Engineer: The target is bacterial NrdH-redoxin: MADTRLVIYSTPTCPYCKRAKEYLFRKGIPYAEHNVAADRDAAREMVKKSGQLSVPVITIDDKVIVGFNQTQLDRLLSTPRRALEPGAPSSGPGNNNRGLI

The starting antibody Fv is: VH: QVQLQESGPGLVQPSQSLSITCTVSGFSLTDYRVHWVRQSPGKGLEWLGVILPSGLEVYNAAFISRLSISKDNSKSQVFFKMNSLQTNDTAIYFCVRSDGNGNYLDYWGQGTLVTVSA VL: DVLMTQTPLSLPVSLGDQASISCRSSQTLEDDNGDEFLEWYLQKPGQSPKLLIYKGSNRFSGVPDRFSGSGSGTDFTLKISRVEAADLGVYYCFQSLKVPLTFGGGTKLEIK

In silico complex, binder last:
Amino acid sequence: MADTRLVIYSTPTCPYCKRAKEYLFRKGIPYAEHNVAADRDAAREMVKKSGQLSVPVITIDDKVIVGFNQTQLDRLLSTPRRALEPGAPSSGPGNNNRGLI
Amino acid sequence: QVQLQESGPGLVQPSQSLSITCTVSGFSLTDYRVHWVRQSPGKGLEWLGVILPSGLEVYNAAFISRLSISKDNSKSQVFFKMNSLQTNDTAIYFCVRSDGNGNYLDYWGQGTLVTVSA
Amino acid sequence: DVLMTQTPLSLPVSLGDQASISCRSSQTLEDDNGDEFLEWYLQKPGQSPKLLIYKGSNRFSGVPDRFSGSGSGTDFTLKISRVEAADLGVYYCFQSLKVPLTFGGGTKLEIK
């Protein structure tokens, strides 16, 4: 729980927040949740990170997503699956086909 | 029936402070946001800040040094205080509701005219 | 801050005309969900502004269907298909995405 990559800033009455949490549950993706209607410090953190007042705000590591976008979440949550090829360069900067996050 | 009503002094001298009370009915301050907006001939409509259900205040940076917003949920009142008024602060001041999830302003108070006169 | 530019500043019409009002923002008003955080308000003389359109194109409760909002990103339009006397006043666009929230300068709809 303390090691989750994903934080959702939400309220109990937010329809997009409910849909986002249902999606994460179906995918088995762990997340931390902050209720910004009740938690002033969480609300401050959300505004600082996003510059916005609207929920949901979703953070994955240090990336900030405003609203619920399933395709974007799929991309950002993907883990790289590339296997190293024997005898081929395998390290370096740039696009190594890490898969969708 | 959703209502917001501003109550303020009407006339303020330069360098003095402005205090406005917004009394709300038909909804709870634990569920809805209350924004402050003013309207003046020189600058039109300006958003000043908001208080969230959680009690967090978010201000327009242009006003943050002299503006404070607070509330009393049990009294259904939101309080607006602005210091160091000048003549260009003459405006109609509104309190305005939005739901706790978004920012669109659905119900407006009738507004109170504040005149800053030397 | 997001600048909101409305054109025209004044729009003279005859009753029954179609009216079209433009709003342009200095930054995109589309969030990552694809929603447009742009609202339209009408302020009639001596009254507070009233919400007409939210999230770019959704009519608020009780708003006649002769009002329609369209556009995306940075360019938005409010159309009134058949102007009635009750529609006269000043129209404002408003962006509700980024702090500080900001209004356009207004468009006055008035009789020729």

Analyst: Structures and outcomes here all come from computer prediction, with nothing measured in a lab.

Engineer: Numbering sequentially along each chain, round one changes heavy-chain valine 50 to leucine and leucine 56 to tryptophan. Val50 grazes target Leu53, while Leu56 lies against target Arg40, Ala43 and Arg44. What happens?

Analyst: The modelled interaction gets much weaker, and the starting design remains the incumbent. No reliable pose emerges. Both side chains grow, so crowding is plausible, but either could be responsible.

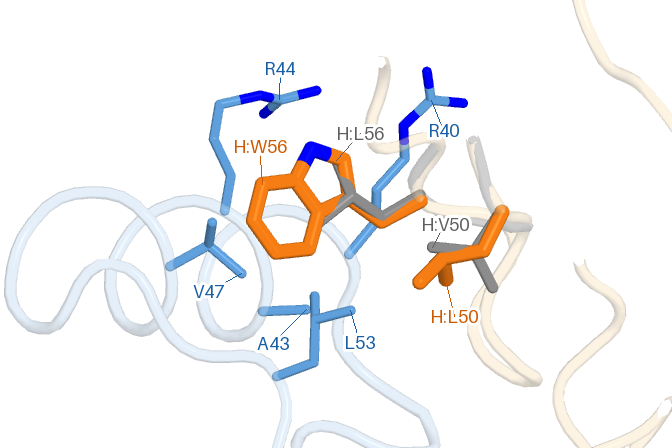
Heavy-chain leucine 56 to tryptophan and valine 50 to leucine, overlaid on the earlier pose near target Arg40, Arg44 and Leu53, with old side chains gray, new ones orange and target residues blue. These views use one predicted model apiece and draw its polar contacts as dashes; the discussion ignores those that don't recur across predictions.

Engineer: What about heavy-chain leucine 56 to isoleucine alone, at that same helical patch?

Analyst: The modelled interaction is far weaker, again without a dependable pose. Isoleucine is equally large and oily but branches nearer the backbone, so shape probably matters here.

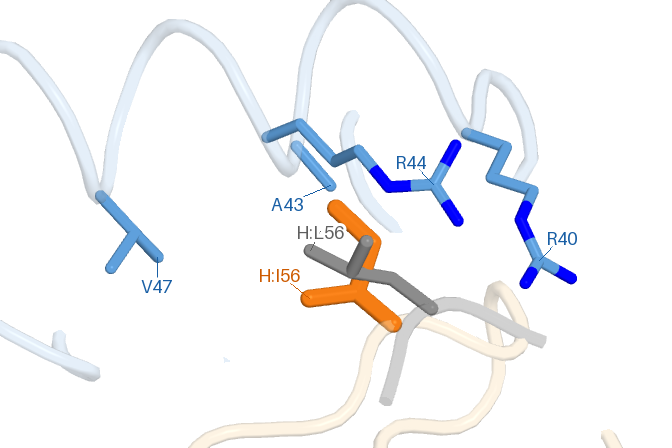
Heavy-chain leucine 56 to isoleucine beside target Arg40, Ala43 and Arg44.

Engineer: Next come heavy-chain leucine 52 to proline and light-chain aspartate 31 to leucine. Leu52 brushes target Ala43, and Asp31 skims target Val66 and Gly67.

Analyst: This pair greatly weakens the modelled interaction, leaving the pose uncertain. Such faint original contacts explain little, though proline might distort its loop.

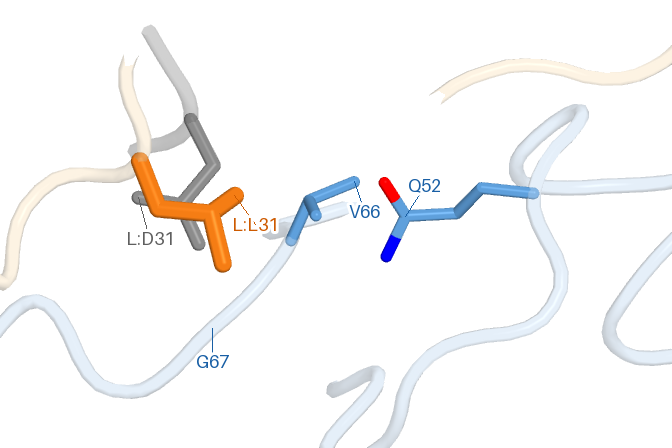
Light-chain aspartate 31 to leucine near target Val66 and Gly67.

Engineer: And light-chain leucine 97 to phenylalanine with valine 99 to isoleucine? Leu97 rests on target Gln52. Val99 meets target Leu53 and shares a backbone hydrogen bond with target Gly51.

Analyst: The modelled interaction gets stronger, making this the incumbent. Phe97 lightly touches target Gly51, Gln52 and Val66, while Ile99 sits against Gly51 and Leu53 without that hydrogen bond. Larger nonpolar side chains may cover this loop better, though neither earns separate credit.

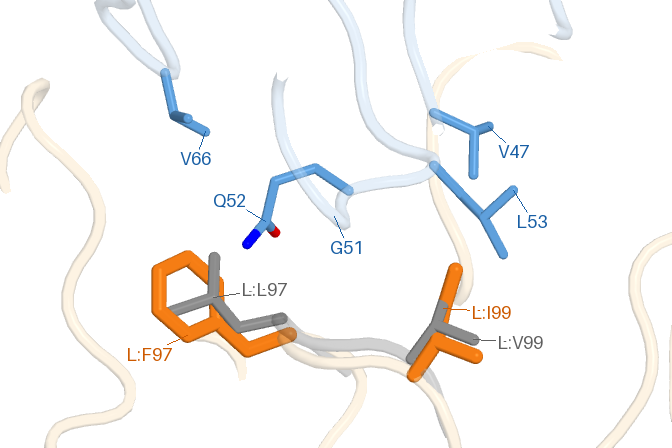
Light-chain valine 99 to isoleucine and leucine 97 to phenylalanine around target Gly51, Gln52 and Leu53.

Engineer: How does heavy-chain leucine 56 to serine fare, where leucine spans target Arg40, Ala43 and Arg44?

Analyst: It weakens the modelled interaction. Of those residues, serine reaches only Arg40. Taken with isoleucine, this suggests that the helix needs both leucine's reach and its shape.

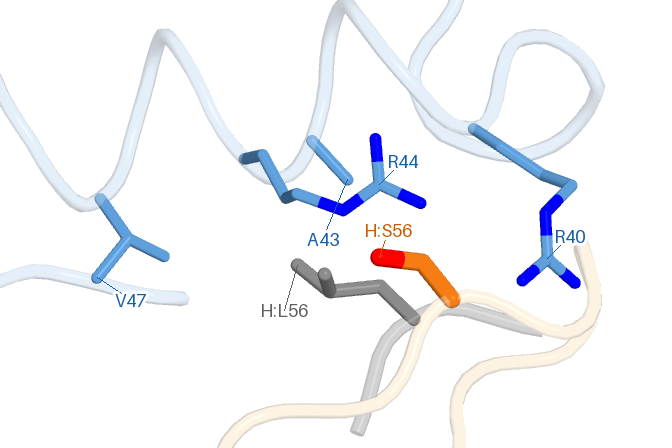
Heavy-chain leucine 56 to serine facing target Arg40, Ala43 and Arg44.

Engineer: Now heavy-chain glycine 100 to methionine and asparagine 101 to isoleucine. Gly100 grazes target Thr11. Asn101 hydrogen-bonds to target Thr11 and Thr13, contacts Cys14, and pairs backbones with Val55.

Analyst: The modelled interaction comes out weaker. Met100 leans on Thr11 and takes over the Val55 backbone bond. Ile101 keeps Cys14 and bonds through its backbone to target Ser54, but its side chain cannot hydrogen-bond to the threonines, which is a likely cost.

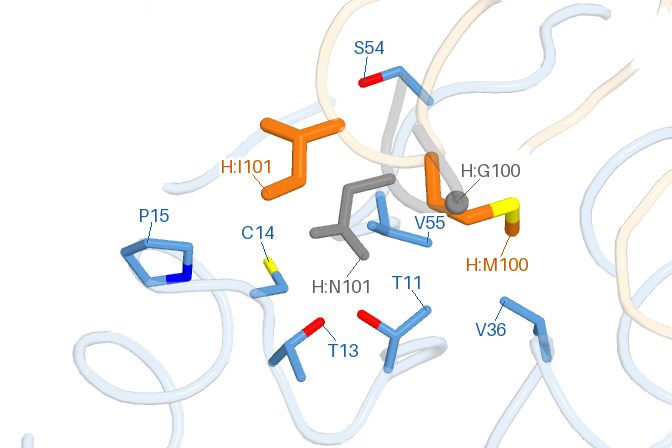
Heavy-chain asparagine 101 to isoleucine and glycine 100 to methionine near target Thr11, Thr13, Cys14 and Val55.

Engineer: Consider heavy-chain serine 54 to aspartate with leucine 56 to glutamate. Ser54 pairs backbones with target Ala37 and touches target Arg40, part of Leu56's patch.

Analyst: The modelled interaction becomes much weaker. Glu56 forms salt bridges with target Arg40 and Arg44, and Asp54 keeps the backbone bond, but heavy-chain Glu57 loses its own bridge to Arg40. Clustered acids may compete, and burying charge in leucine's place may cost more than the bridges repay.

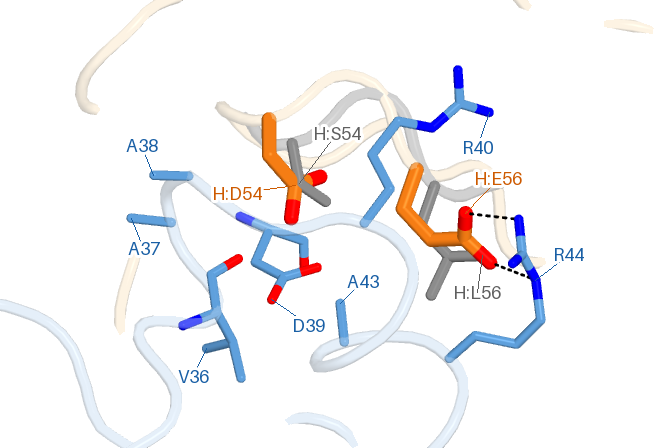
Heavy-chain serine 54 to aspartate and leucine 56 to glutamate by target Ala37, Arg40 and Arg44.

Engineer: What of heavy-chain arginine 33 to lysine and asparagine 101 to aspartate? Arg33 touches target Leu53 and hydrogen-bonds to its backbone, while Asn101 engages both target threonines, Cys14 and Val55.

Analyst: The modelled interaction is essentially unchanged, so the incumbent stays. Lys33 reproduces arginine's contacts, and Asp101 loses only the Thr13 bond. Similar polar groups apparently do much the same job.

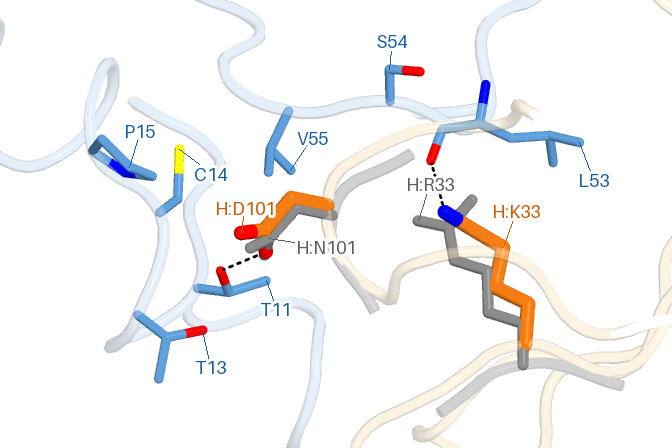
Heavy-chain asparagine 101 to aspartate and arginine 33 to lysine near target Thr11, Thr13 and Leu53.

Engineer: Take heavy-chain glycine 102 to proline and light-chain phenylalanine 37 to aspartate. Gly102 brushes target Ser54, and Phe37 rests against it.

Analyst: A weaker modelled interaction results. Neither new residue holds a steady contact, the pose shifts, and heavy-chain Asn101 loses its bond to target Thr11. A stiffer loop or the missing ring could be responsible.

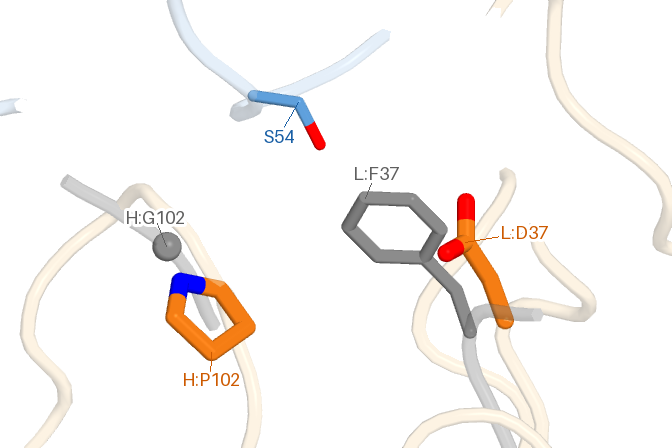
Light-chain phenylalanine 37 to aspartate and heavy-chain glycine 102 to proline near target Ser54.

Engineer: And light-chain aspartate 32 to tyrosine with phenylalanine 37 to tyrosine? Asp32 contacts target Ile65 and hydrogen-bonds with Val66 and Asn69. Phe37 covers target Ser54.

Analyst: The modelled interaction gets weaker. Tyr37 still meets Ser54. Tyr32 keeps the bonds made by its backbone and reaches target Gln72, but aspartate's side-chain bond to the Val66 backbone disappears. That strand edge may prefer a short polar partner.

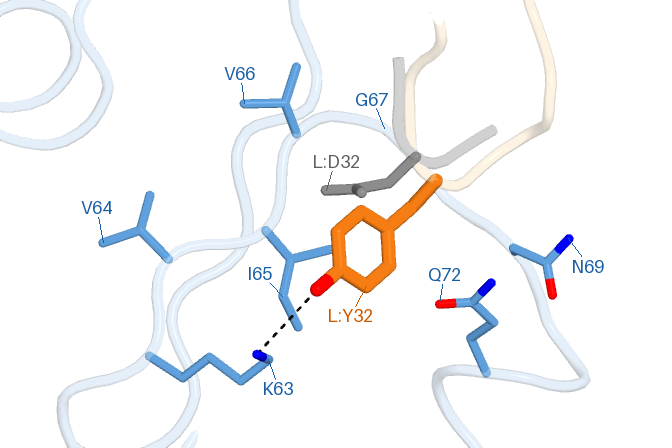
Light-chain aspartate 32 to tyrosine beside target Ile65, Val66, Asn69 and Gln72.

Engineer: Next are light-chain aspartate 31 to glutamate and phenylalanine 97 to tyrosine. Asp31 skims target Val66 and Gly67, while Phe97 grazes target Gly51, Gln52 and Val66.

Analyst: Together they weaken the modelled interaction. Glu31 settles against Val66 and Tyr97 no longer reaches it, while light-chain Asn33 loses its bond to target Tyr16 and its contact with Phe68. The added bulk may displace that loop.

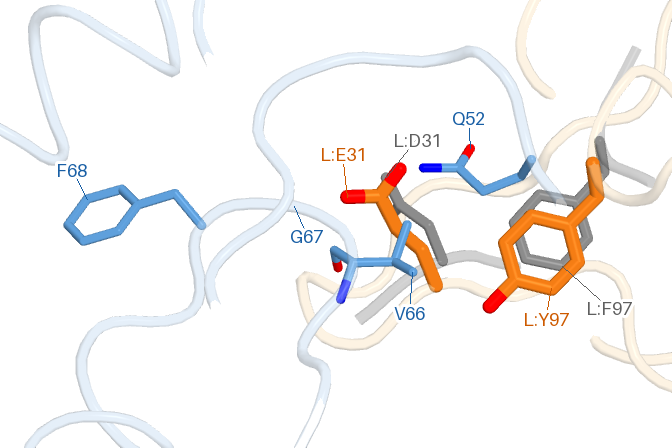
Light-chain aspartate 31 to glutamate and phenylalanine 97 to tyrosine near target Gln52 and Val66.

Engineer: How about light-chain aspartate 31 to asparagine and asparagine 33 to glutamine? Asp31 has only those faint contacts, whereas Asn33 hydrogen-bonds to target Tyr16 and touches both it and Phe68.

Analyst: The modelled interaction strengthens, and this becomes the incumbent. Asn31 rests on target Val66. Gln33 lies along target Tyr16, Gly67 and Phe68, trading the Tyr16 bond for one to the Phe68 backbone. Its extra reach may help, as may removing the charge at 31.

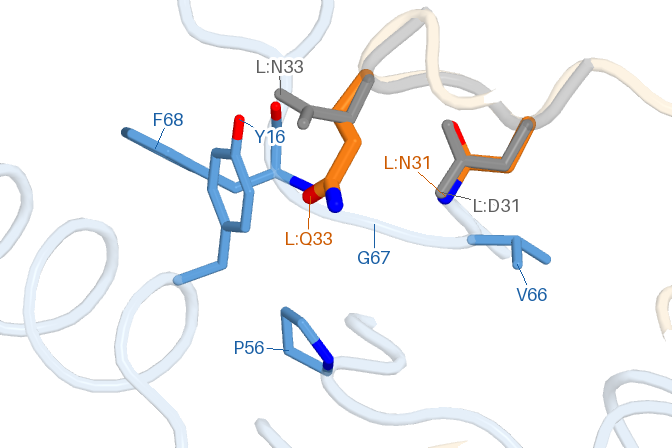
Light-chain asparagine 33 to glutamine and aspartate 31 to asparagine by target Tyr16, Val66 and Phe68.

Engineer: What does heavy-chain glycine 55 to aspartate do? The glycine only brushes target Arg40.

Analyst: This replacement makes the modelled interaction stronger and is carried forward. Asp55 hydrogen-bonds to Arg40 through its backbone, and heavy-chain Ser54 gains a bond to the target Val36 backbone and contact with Ala38. No new salt bridge appears, so the benefit may come from a better-seated loop.

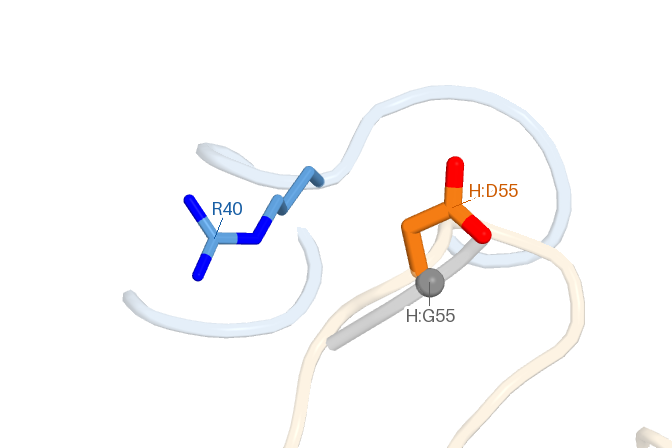
Heavy-chain glycine 55 to aspartate beside target Arg40.

Engineer: Now light-chain phenylalanine 97 to leucine and isoleucine 99 to arginine. In the incumbent, Phe97 touches and hydrogen-bonds to target Gln52, while Ile99 contacts target Leu53 and pairs backbones with Gly51.

Analyst: The modelled interaction weakens sharply. Leu97 touches Gln52 without the bond, and Arg99 abandons Gly51 and Leu53 for target Val47. Heavy-chain Val50 and light-chain Leu101 also lose Leu53. Since the starting design tolerates Leu97, I suspect arginine disrupts this nonpolar cluster.

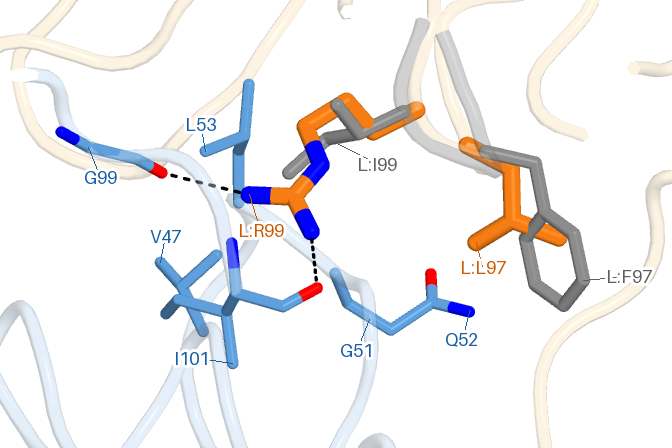
Light-chain isoleucine 99 to arginine and phenylalanine 97 to leucine around target Val47, Gly51, Gln52 and Leu53.

Engineer: And heavy-chain glycine 100 to methionine with glycine 102 to serine? Gly100 grazes target Thr11, and Gly102 skims target Leu53 and Ser54.

Analyst: The modelled interaction holds about level, and the incumbent stands. Met100 contacts target Thr11 and Ala37, and Ser102 brushes Ser54, but heavy-chain Val50 and Val58 lose target Leu53, perhaps cancelling any gain. Methionine's acceptance here points toward Ile101 as the earlier problem.

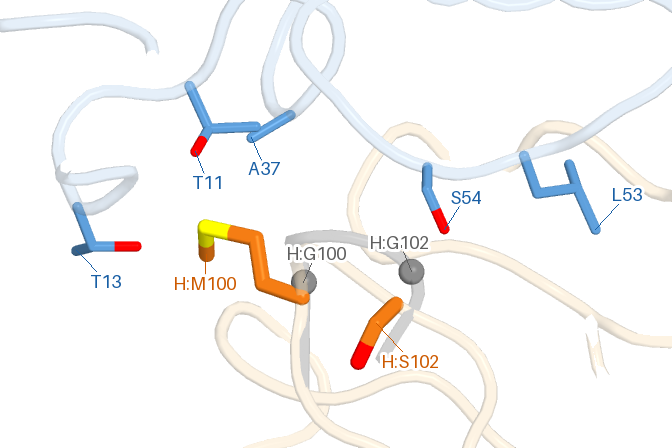
Heavy-chain glycine 100 to methionine and glycine 102 to serine near target Thr11, Ala37 and Ser54.

Engineer: What about heavy-chain glycine 102 to arginine and light-chain phenylalanine 37 to leucine, where the glycine skims target Ser54 and the ring rests on it?

Analyst: The modelled interaction ends up weaker. Arg102 only grazes Ser54, and Leu37 has no lasting contact. Both ring removals lose that contact, but each accompanies a replacement at 102, so the cause stays unresolved.

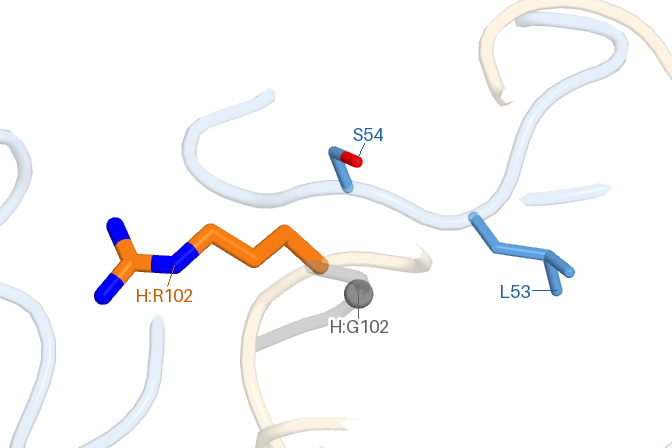
Heavy-chain glycine 102 to arginine near target Leu53 and Ser54.

Engineer: Which design comes out best overall?

Analyst: The incumbent, carrying heavy-chain Asp55 and light-chain Asn31, Gln33, Phe97 and Ile99. Its modelled interaction is far stronger than the starting design's, and its interface is predicted with confidence: VH: QVQLQESGPGLVQPSQSLSITCTVSGFSLTDYRVHWVRQSPGKGLEWLGVILPSDLEVYNAAFISRLSISKDNSKSQVFFKMNSLQTNDTAIYFCVRSDGNGNYLDYWGQGTLVTVSA VL: DVLMTQTPLSLPVSLGDQASISCRSSQTLENDQGDEFLEWYLQKPGQSPKLLIYKGSNRFSGVPDRFSGSGSGTDFTLKISRVEAADLGVYYCFQSFKIPLTFGGGTKLEIK

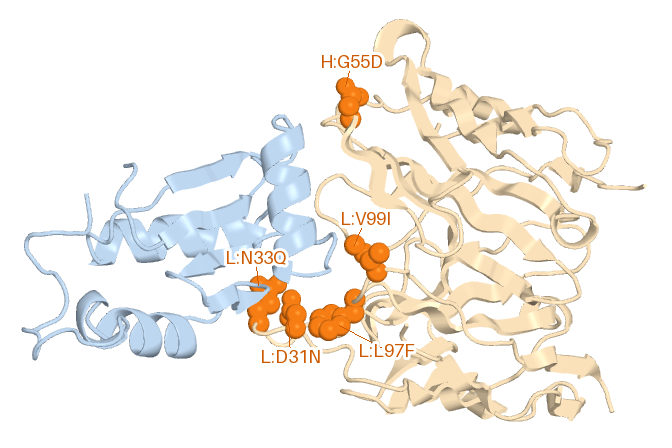
The final complex, with the target pale blue, the binder pale orange and side chains that differ from the start as orange spheres.

Engineer: So what does this target want from a binder?

Analyst: The predictions favor leucine at heavy-chain 56 against the target's Arg40 helix, with aspartate beside it at 55. Around target Leu53 they favor nonpolar side chains, including heavy-chain Val50 and Val58 and light-chain Ile99, with Phe97 nearby. Heavy-chain 33 accepts arginine or lysine for the Leu53 backbone, and heavy-chain 101 suits asparagine or aspartate facing target Thr11. Light-chain Asn31, Asp32 and Gln33 supply polar partners along target Val66 to Asn69, while Phe37 covers target Ser54.

They disfavor every replacement tried at heavy-chain 56. On less certain evidence from paired replacements, they also argue against prolines in the contacting loops, charge at light-chain 99, bulk at light-chain 31 or 32, and losing the ring at light-chain 37.